# Minibinder design review: Helotiales ureidoglycolate hydrolase

The target was ureidoglycolate hydrolase from Helotiales.

Target sequence: MPVTIKANIKEKIIHTKLLNQDDFATFGTVIQNPAPAVIPSSTIKTLPPNAVQANQGTALKYLDVTHMKDYYGSAPSQRVANAVMNMFVCAPRSLLPSHDSNIGGLFPVTILERHPFTTQTFIPLGISPSEQEDVCYLVVVAPSLTPSSVDETLPVPVLSPQTSTSDDNVDNLPGRGLPDLNRIQAFLANGSQAVTYGAGTWHAPMVVVGKKPIDFVVVQFANGVGIEDCQEAELETTDKDICMAVPKFSRNATWKL

Starting binder sequence: GLEQFRRFYRWARRLFKAARRELERARRKGRASPKAEELYRELERLLSELKRLLDEGDDSPEVLRKIRELRDKITDILDELFTKYFPYRF

Predicted complex (target, then binder):
Amino acid sequence: MPVTIKANIKEKIIHTKLLNQDDFATFGTVIQNPAPAVIPSSTIKTLPPNAVQANQGTALKYLDVTHMKDYYGSAPSQRVANAVMNMFVCAPRSLLPSHDSNIGGLFPVTILERHPFTTQTFIPLGISPSEQEDVCYLVVVAPSLTPSSVDETLPVPVLSPQTSTSDDNVDNLPGRGLPDLNRIQAFLANGSQAVTYGAGTWHAPMVVVGKKPIDFVVVQFANGVGIEDCQEAELETTDKDICMAVPKFSRNATWKL
Amino acid sequence: GLEQFRRFYRWARRLFKAARRELERARRKGRASPKAEELYRELERLLSELKRLLDEGDDSPEVLRKIRELRDKITDILDELFTKYFPYRF
């Protein structure tokens, strides 16, 4: 059963940051070419970090840029999950005007969702290098609250104690709790960046900002049991919606790639 | 082991109580679906049979097969109720 959350938070305006791995680490991974100026060659003297040469030196392979995880083994139904890919064609969204001269526009967030038993990766396609300054998307995430009586019906993974043999294991899942609206974060991503949401990460639906749609390849596991595949929380507000503040696009400002 | 199925039963029971509340709400509004009422009654029967088998504690392969069949039927009913008749947003 979906739950309605009363959005009684102090900050109704959430400022965006440029998407980066350090600030996103608790929610998932940011996928991008770590060295876009490096052209693959058999004559490279020093390889970039985490890179290996491939195809007789005509390619660089960057290892472990993300990991797909399937937690459906602990789902109540025990239905078999499969890896699936969907094409998500996202239309650009209109922004609300702001009275603050430092804000380019506002996007209201009224729903958050999570996929408790799977990671979910969004990979933008068809964005040329010349377009990356004009086409971007919002990544909106929240941590989970501690469990309470209102989340008792929401299934989440149960991890085995025997799987905690390494400190680099990131299976510290957010748990059963509803989204913590006091810790919502918003990121602005460009077309050179993809994202993986960790399993159970509360997030808004993808929001495309700019003049044209973005086509996303979406990779996840699914077992076809809708009540296990996706959980939703509606945000109830009394006066104004919680809005993500999108910065102004300035001719004198550069987008960081 | 039977413990995974007892966890399933406890979880399914919570959703069964939530479904009862949604049906009572729909009845009061004059919007009760005959199909949702039918699914709810079948869910009650299947949960009662599952509880009986779990309480008996027989973990033979034949009984475990029956328990898995009940789990699958209960799952399909809960999924239909909360995707088609009661709001479970996804």
């Amino acid at each position: 059963m979906p739950v309605t959350i009363k959005a009684n938070i102090k900050e109704k305006i959430i400022h965006t940051k440029l998407l980066n791995q350090d600030d996103f680490a608790t929610f998932g991974t940011v996928i991008q070419n770590p060295a876009p100026a490096v052209i693959p060659s058999s004559t490279i003297k020093t390889l970039p970090p985490n890179a290996v040469q491939a195809n007789q030196g005509t390619a660089l392979k960057y290892l472990d840029v993300t990991h797909m995880k399937d937690y459906y083994g602990s789902a109540p139904s025990q239905r078999v999950a499969n890896a699936v890919m969907n094409m998500f064609v996202c239309a650009p969204r209109s922004l609300l005007p702001s009275h603050d001269s430092n804000i380019g526009g506002l996007f209201p967030v009224t729903i958050l969702e999570r996929h408790p038993f799977t990671t979910q990766t969004f990979i933008p396609l068809g964005i040329s290098p010349s377009e990356q300054e004009d086409v971007c998307y919002l990544v909106v995430v929240a941590p989970s609250l501690t469990p309470s009586s209102v989340d008792e019906t929401l299934p989440v993974p149960v991890l085995s104690p025997q799987t905690s043999t390494s400190d680099d294991n990131v299976d510290n899942l957010p748990g059963r709790g509803l989204p913590d609206l006091n810790r919502i974060q918003a990121f602005l991503a460009n077309g050179s960046q993809a994202v993986t949401y960790g399993a159970g990460t509360w997030h808004a639906p993808m929001v495309v900002v700019g003049k044209k749609p973005i086509d996303f390849v979406v990779v996840q596991f699914a077992n076809g049991v809708g009540i296990e595949d996706c959980q939703e929380a509606e945000l109830e507000t009394t006066d104004k919606d919680i809005c993500m503040a999108v910065p102004k696009f300035s001719r004198n400002a550069t987008w960081k790639l | 082991g039977l413990e995974q199925f007892r966890r399933f039963y406890r979880w399914a029971r919570r959703l069964f109580k939530a479904a009862r509340r949604e049906l009572e709400r729909a009845r009061r509004k004059g919007r009760a679906s005959p199909k949702a009422e039918e699914l709810y009654r079948e869910l009650e029967r299947l949960l009662s049979e599952l509880k009986r088998l779990l309480d008996e504690g027989d973990d033979s392969p034949e009984v475990l097969r029956k328990i898995r069949e009940l789990r699958d039927k209960i799952t399909d009913i809960l999924d239909e109720l909360f995707t088609k008749y009661f709001p479970y947003r996804f």

Every structure and binding outcome described here was predicted by computation, and none was measured.

## Round 1: F8L + R71L

In the starting binder, F8 on helix 1 rested against target P76, while R71 on helix 3 hydrogen-bonded to the backbone of target S77 and lay against Q78. Predicted affinity decreased sharply, and the starting design remained the parent sequence.

The variant could not be placed reliably on the target. Leucine lacks both the broad ring of phenylalanine and the polar tip of arginine, so either loss may have mattered.

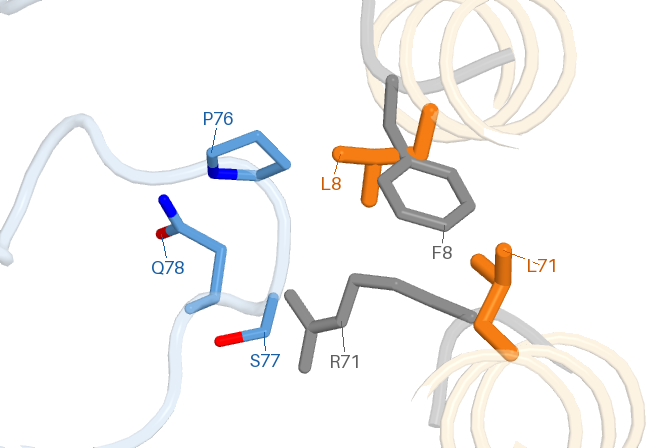
F8L + R71L beside target P76, S77 and Q78, with old side chains in gray, new ones in orange and target residues in blue. The close-ups each come from a single predicted structure, whose polar contacts are dashed; some don't hold up in repeat predictions, and the text doesn't count them.

## Round 2: D76Q + D79Y

On helix 3, binder D76 formed a salt bridge with target R79. Binder D79 touched target V225 and hydrogen-bonded to the backbone of G226 and I227. The variant was predicted to bind far more weakly and was dropped.

No dependable pose emerged. Glutamine removed the charge facing target R79, and tyrosine was probably a poor substitute for a small carboxylate seated against backbone amides.

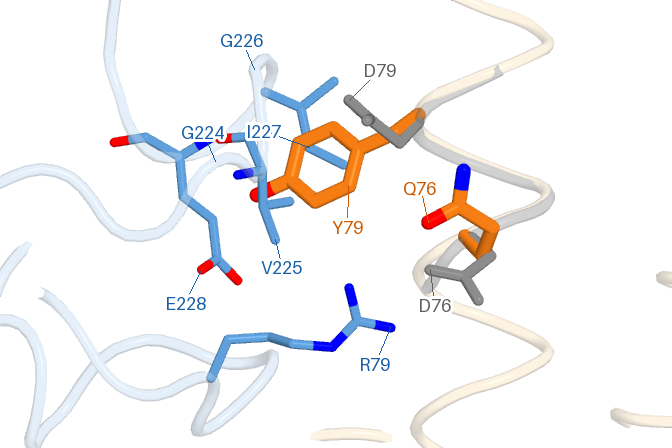
D76Q + D79Y near target R79 and G224 to E228, with the two designs superimposed.

## Round 3: P87R + Y88R

In the binder's C-terminal loop, P87 grazed target M1 and P2, and Y88 lay against target M1 and I227. Predicted binding was stronger, and this variant became the parent sequence.

R87 formed a salt bridge with target E232, and R88 hydrogen-bonded to target T4. These polar contacts plausibly outweighed the lost tyrosine packing, although neither mutation was tested alone.

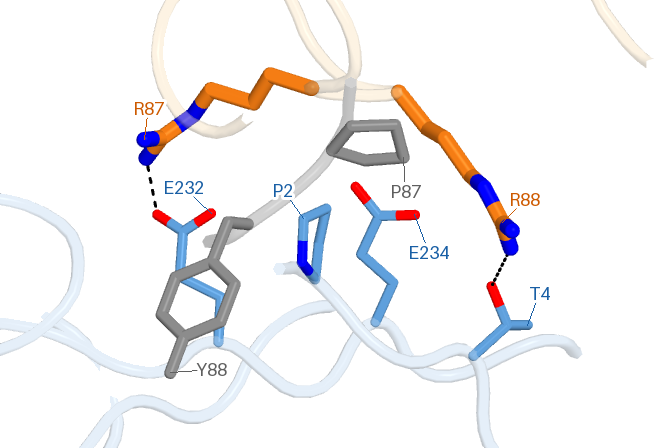
P87R + Y88R near target P2, T4, E232 and E234, with the two designs superimposed.

## Round 4: R71K + D76F

Binder R71 lay against target S77 and bonded to its backbone, while binder D76 paired with target R79. Predicted affinity fell steeply, so neither mutation was kept.

K71 preserved the backbone hydrogen bond, but F76 found no lasting partner. Binder D72 also lost its bond to target R79, and binder R89 its packing against target E234. Letting go of the target arginine was a likely cost.

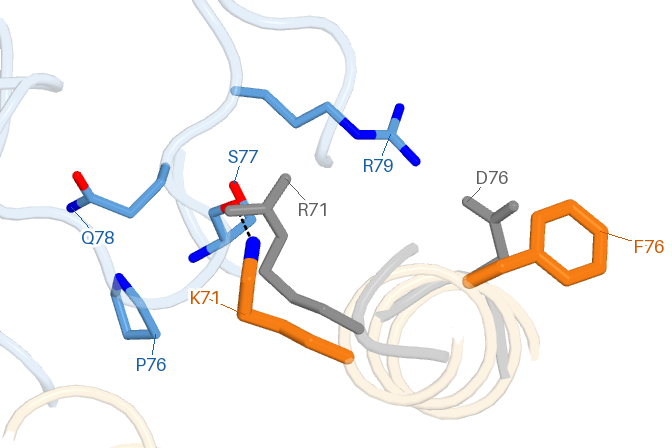
R71K + D76F beside target P76, S77, Q78 and R79.

## Round 5: A18K + D72Q

Binder A18 on helix 1 only brushed target M1, and D72 on helix 3 hydrogen-bonded through its own backbone to target R79. The variant was predicted to bind more tightly, and both mutations entered the parent sequence.

Q72 kept that bond and added hydrogen bonds to target R79 and the S77 backbone, while binder R71 gained contact with target Q78. K18 merely grazed target T153. The contacts suggested that the longer, neutral glutamine suited this loop, though its contribution was not isolated.

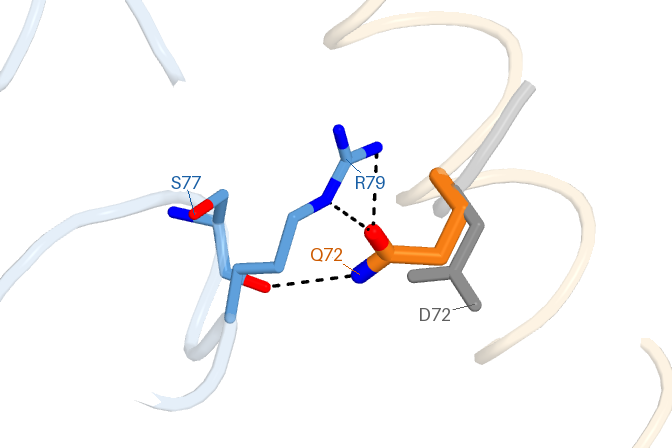
D72Q beside target S77 and R79.

## Round 6: R71S + D79N

Binder R71 engaged target S77 and Q78, and binder D79 sat against target V225 to I227. By the model, the variant was much less likely to bind, and it was set aside.

S71 made no stable contact, probably because it was too short. N79 still touched target V225, but bonded to the backbone of G224 and G226 instead of G226 and I227. Binder T83 lost contact with target G226. New packing by binder Q4 and F8 evidently did not compensate.

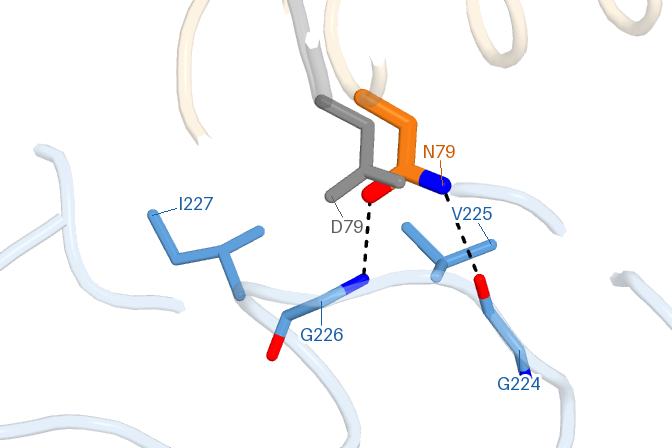
D79N beside target G224, V225, G226 and I227.

## Round 7: D76E + R87K

Binder D76 and R87 formed salt bridges with target R79 and E232 respectively, and R87 also rested on target P2. Predicted binding was far weaker, leaving the parent sequence unchanged.

E76 kept its salt bridge, but binder Q72 lost its hydrogen bonds to target S77 and R79. K87 no longer paired with target E232 and only skimmed P2. Since both charges were conserved, side-chain length and shape appeared to matter.

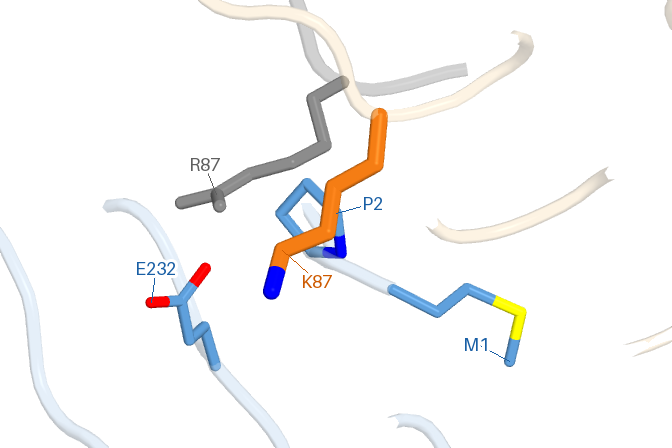
R87K beside target M1, P2 and E232.

## Round 8: F8I + R87L

Binder F8 contacted target P76, and binder R87 contacted target P2 and E232. A large decrease in predicted affinity followed, and the pair was discarded.

I8 still reached target P76, whereas L87 had no persistent contact. Binder R14 replaced L15 against target T153, and binder Q72 lost its backbone bond to target R79. Leucine's inability to pair with a glutamate was a plausible cause, though F8I may have contributed.

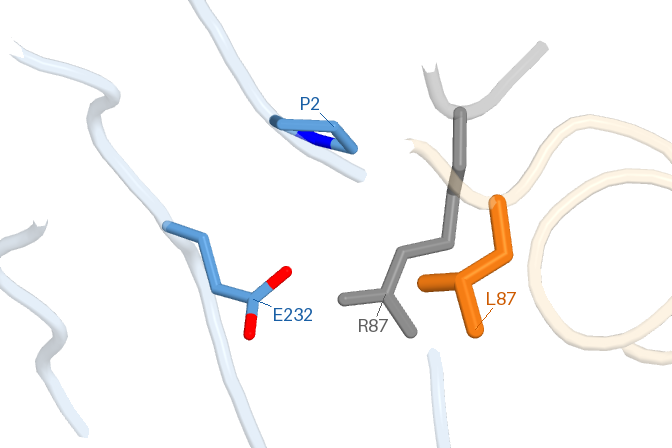
R87L beside target P2 and E232.

## Round 9: F82L + R88E

Binder F82 on helix 3 lay against target M1, while R88 now made only glancing contact with target T4 and E234. Predicted affinity decreased, and the parent sequence stood.

L82 touched target M1 and I227 and made a backbone-to-backbone hydrogen bond with M1. E88 had no regular partner, and binder Q72 lost its backbone bond to target R79. An acid near target E234 may have been repelled enough to offset the leucine's new contacts.

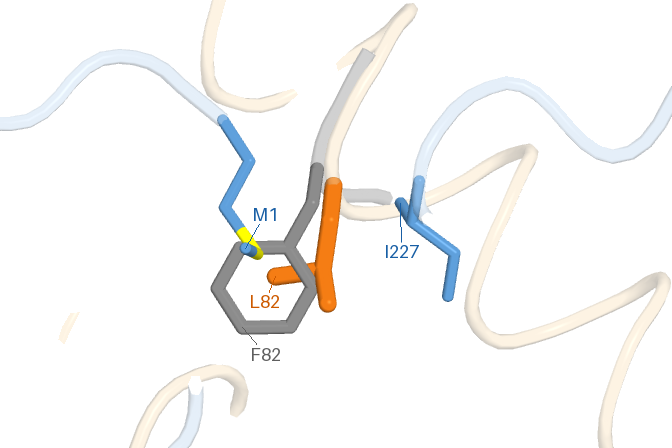
F82L beside target M1 and I227.

## Round 10: W11Y + F86I

Binder W11 on helix 1 nestled against target P76, P155 and I227 and hydrogen-bonded to the T153 backbone. F86 in the binder's terminal loop had no consistent contact. Predicted binding was essentially unchanged, and the parent sequence was retained.

Y11 kept both target prolines but lost I227 and the hydrogen bond, while I86 brushed target M1. Binder R14 and T83 lost their contacts with target E152 and G226. The contacts did not explain why these losses were tolerated; an aromatic ring against the prolines may have sufficed.

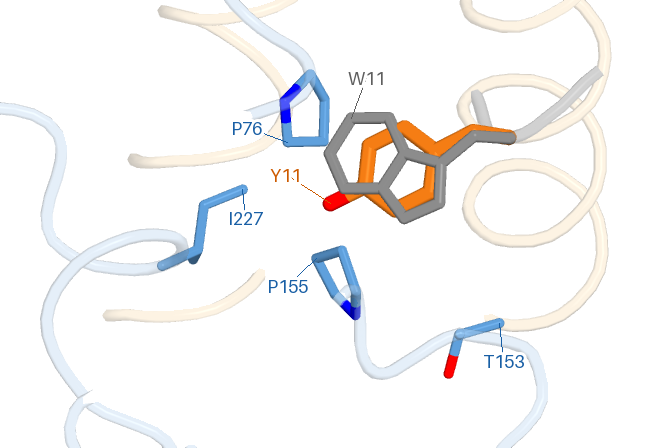
W11Y among target P76, T153, P155 and I227.

## Round 11: F8I + T75Y

Binder F8 leaned on target P76, and T75 on helix 3 sat against target S77 and V225. The variant was predicted to bind much more weakly and went no further.

The model gave no trustworthy placement. Because a variant carrying I8 had still docked in round 8, crowding by the bulky tyrosine was the likelier reason for losing the pose.

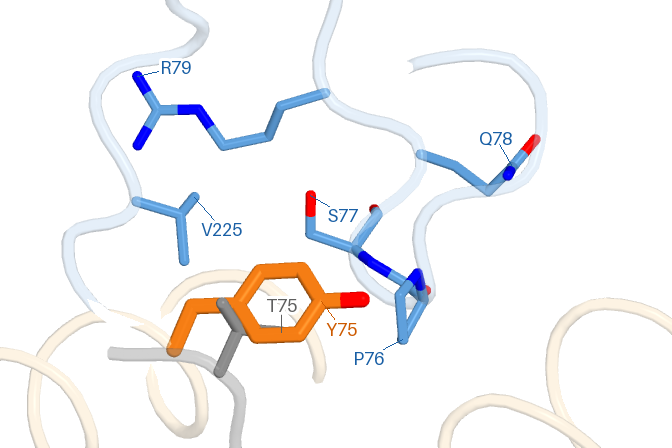
T75Y near target P76 to R79 and V225.

## Round 12: L78V + F86Y

Binder L78 on helix 3 lightly touched target I227, and binder F86 had no settled partner. Predicted binding was weaker, so both mutations were dropped.

The new residues engaged the target as little as the old ones. Elsewhere, binder R87 lost its salt bridge to target E232 and T83 its contact with target G226, while binder K18 and R88 gained target T153 and F90 gained target V3. The effect was probably indirect, perhaps through a shift of the terminal loop.

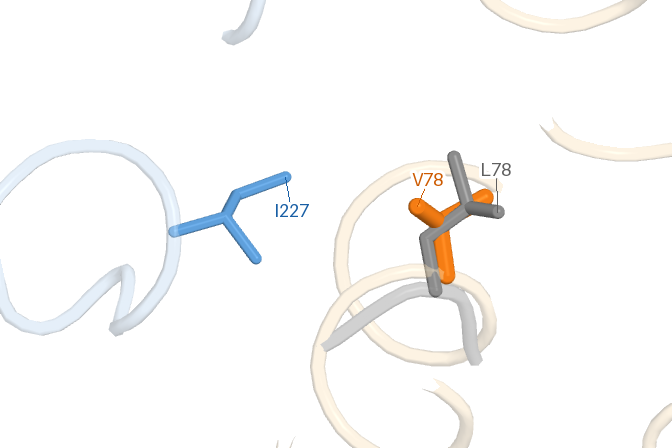
L78V beside target I227.

## Round 13: Q72D + R87T

Binder Q72 hydrogen-bonded to target S77 and R79, and binder R87 met target P2 and E232. By the model, binding became far less likely, and the parent sequence was kept.

D72 only grazed target S77 and R79. T87 retained target P2 but not the salt bridge. Shortening both side chains likely weakened the polar contacts at two separate parts of the interface.

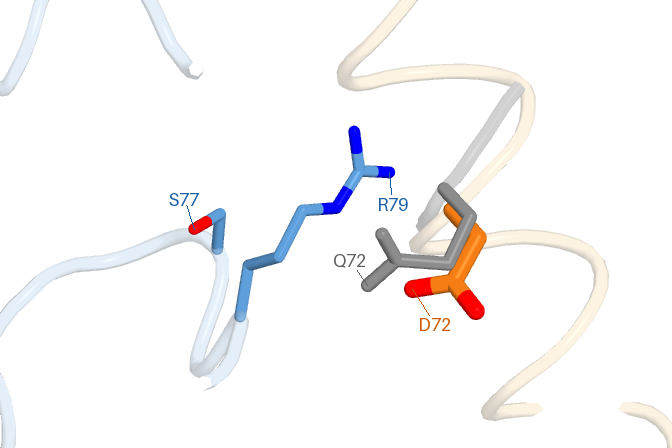
Q72D beside target S77 and R79.

## Round 14: Q72R + D79N

Binder Q72 bonded to target S77 and R79, and binder D79 to the backbone of target G226 and I227. The variant was predicted to bind more weakly and was not adopted.

R72 scarcely touched target R79, possibly because like charges repel. As in round 6, N79 bonded to target G224 and G226, and binder T83 lost target G226. The smaller penalty here hinted that R71S had contributed to that earlier decline.

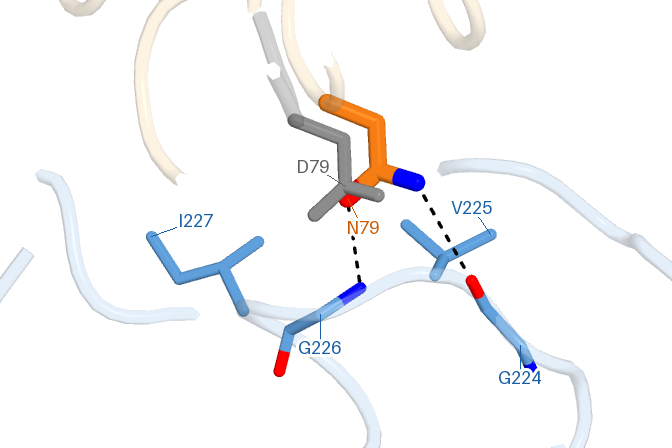
D79N alongside target G224 to I227.

## Round 15: R14A + Q72D

Binder R14 on helix 1 rested against target E152, and binder Q72 linked target S77 and R79. Predicted affinity decreased, and neither mutation was carried forward.

A14 touched target T153 instead, and D72 kept only its backbone bond to target R79. This fitted a preference for glutamine at binder position 72, although R14A may have shared the cost. The steeper fall in round 13 suggested an added penalty from R87T.

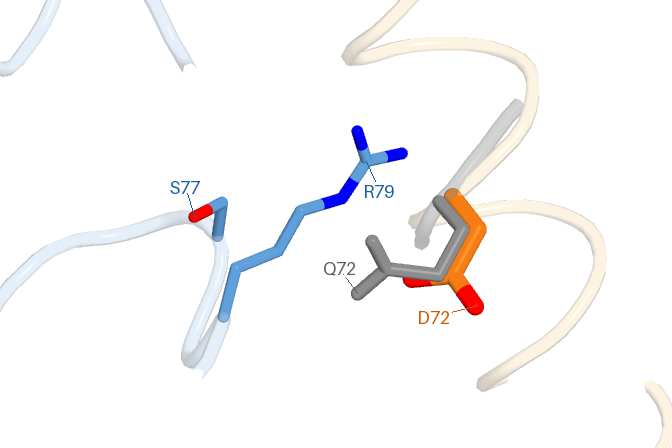
Q72D alongside target S77 and R79.

## Final design: A18K + D72Q + P87R + Y88R

The best design was the parent sequence established in round 5. It was predicted to bind far more tightly than the starting binder, with a confidently modelled interface.

Final binder sequence: GLEQFRRFYRWARRLFKKARRELERARRKGRASPKAEELYRELERLLSELKRLLDEGDDSPEVLRKIRELRQKITDILDELFTKYFRRRF

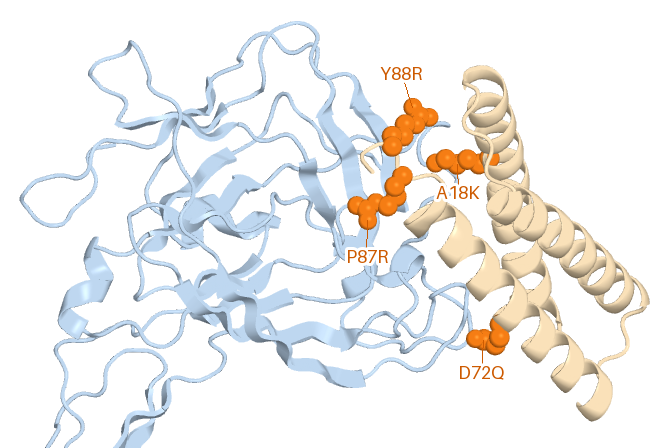
The whole final complex, with the target in pale blue, the binder in pale orange and the side chains of A18K + D72Q + P87R + Y88R as orange spheres.

## What the predictions favored

Mutations always came in pairs, so preferences at single positions are inferences. On binder helix 3, the predictions favored R71, Q72 and D76 along the target's S77 to R79 loop: a long basic residue, a neutral amide and a short acid. They also favored a compact T75 against target V225 and an aspartate at binder position 79 against the backbone of target G226 and I227.

On binder helix 1, aromatic F8 and W11 covered target P76, with W11 also reaching P155. Tyrosine appeared tolerable at position 11. Binder L15 and F82 supplied hydrophobic contact with target M1. In the binder's terminal loop, arginine was favored at position 87 opposite target E232, and R89, which was never varied, paired with target E234.

The predictions argued against aromatic bulk at binder positions 75, 76 and 79, aliphatic replacements for F8, a charge at 72 and an acid at 88. Even charge-preserving swaps at 71, 76 and 87 appeared only in variants with much weaker predicted binding.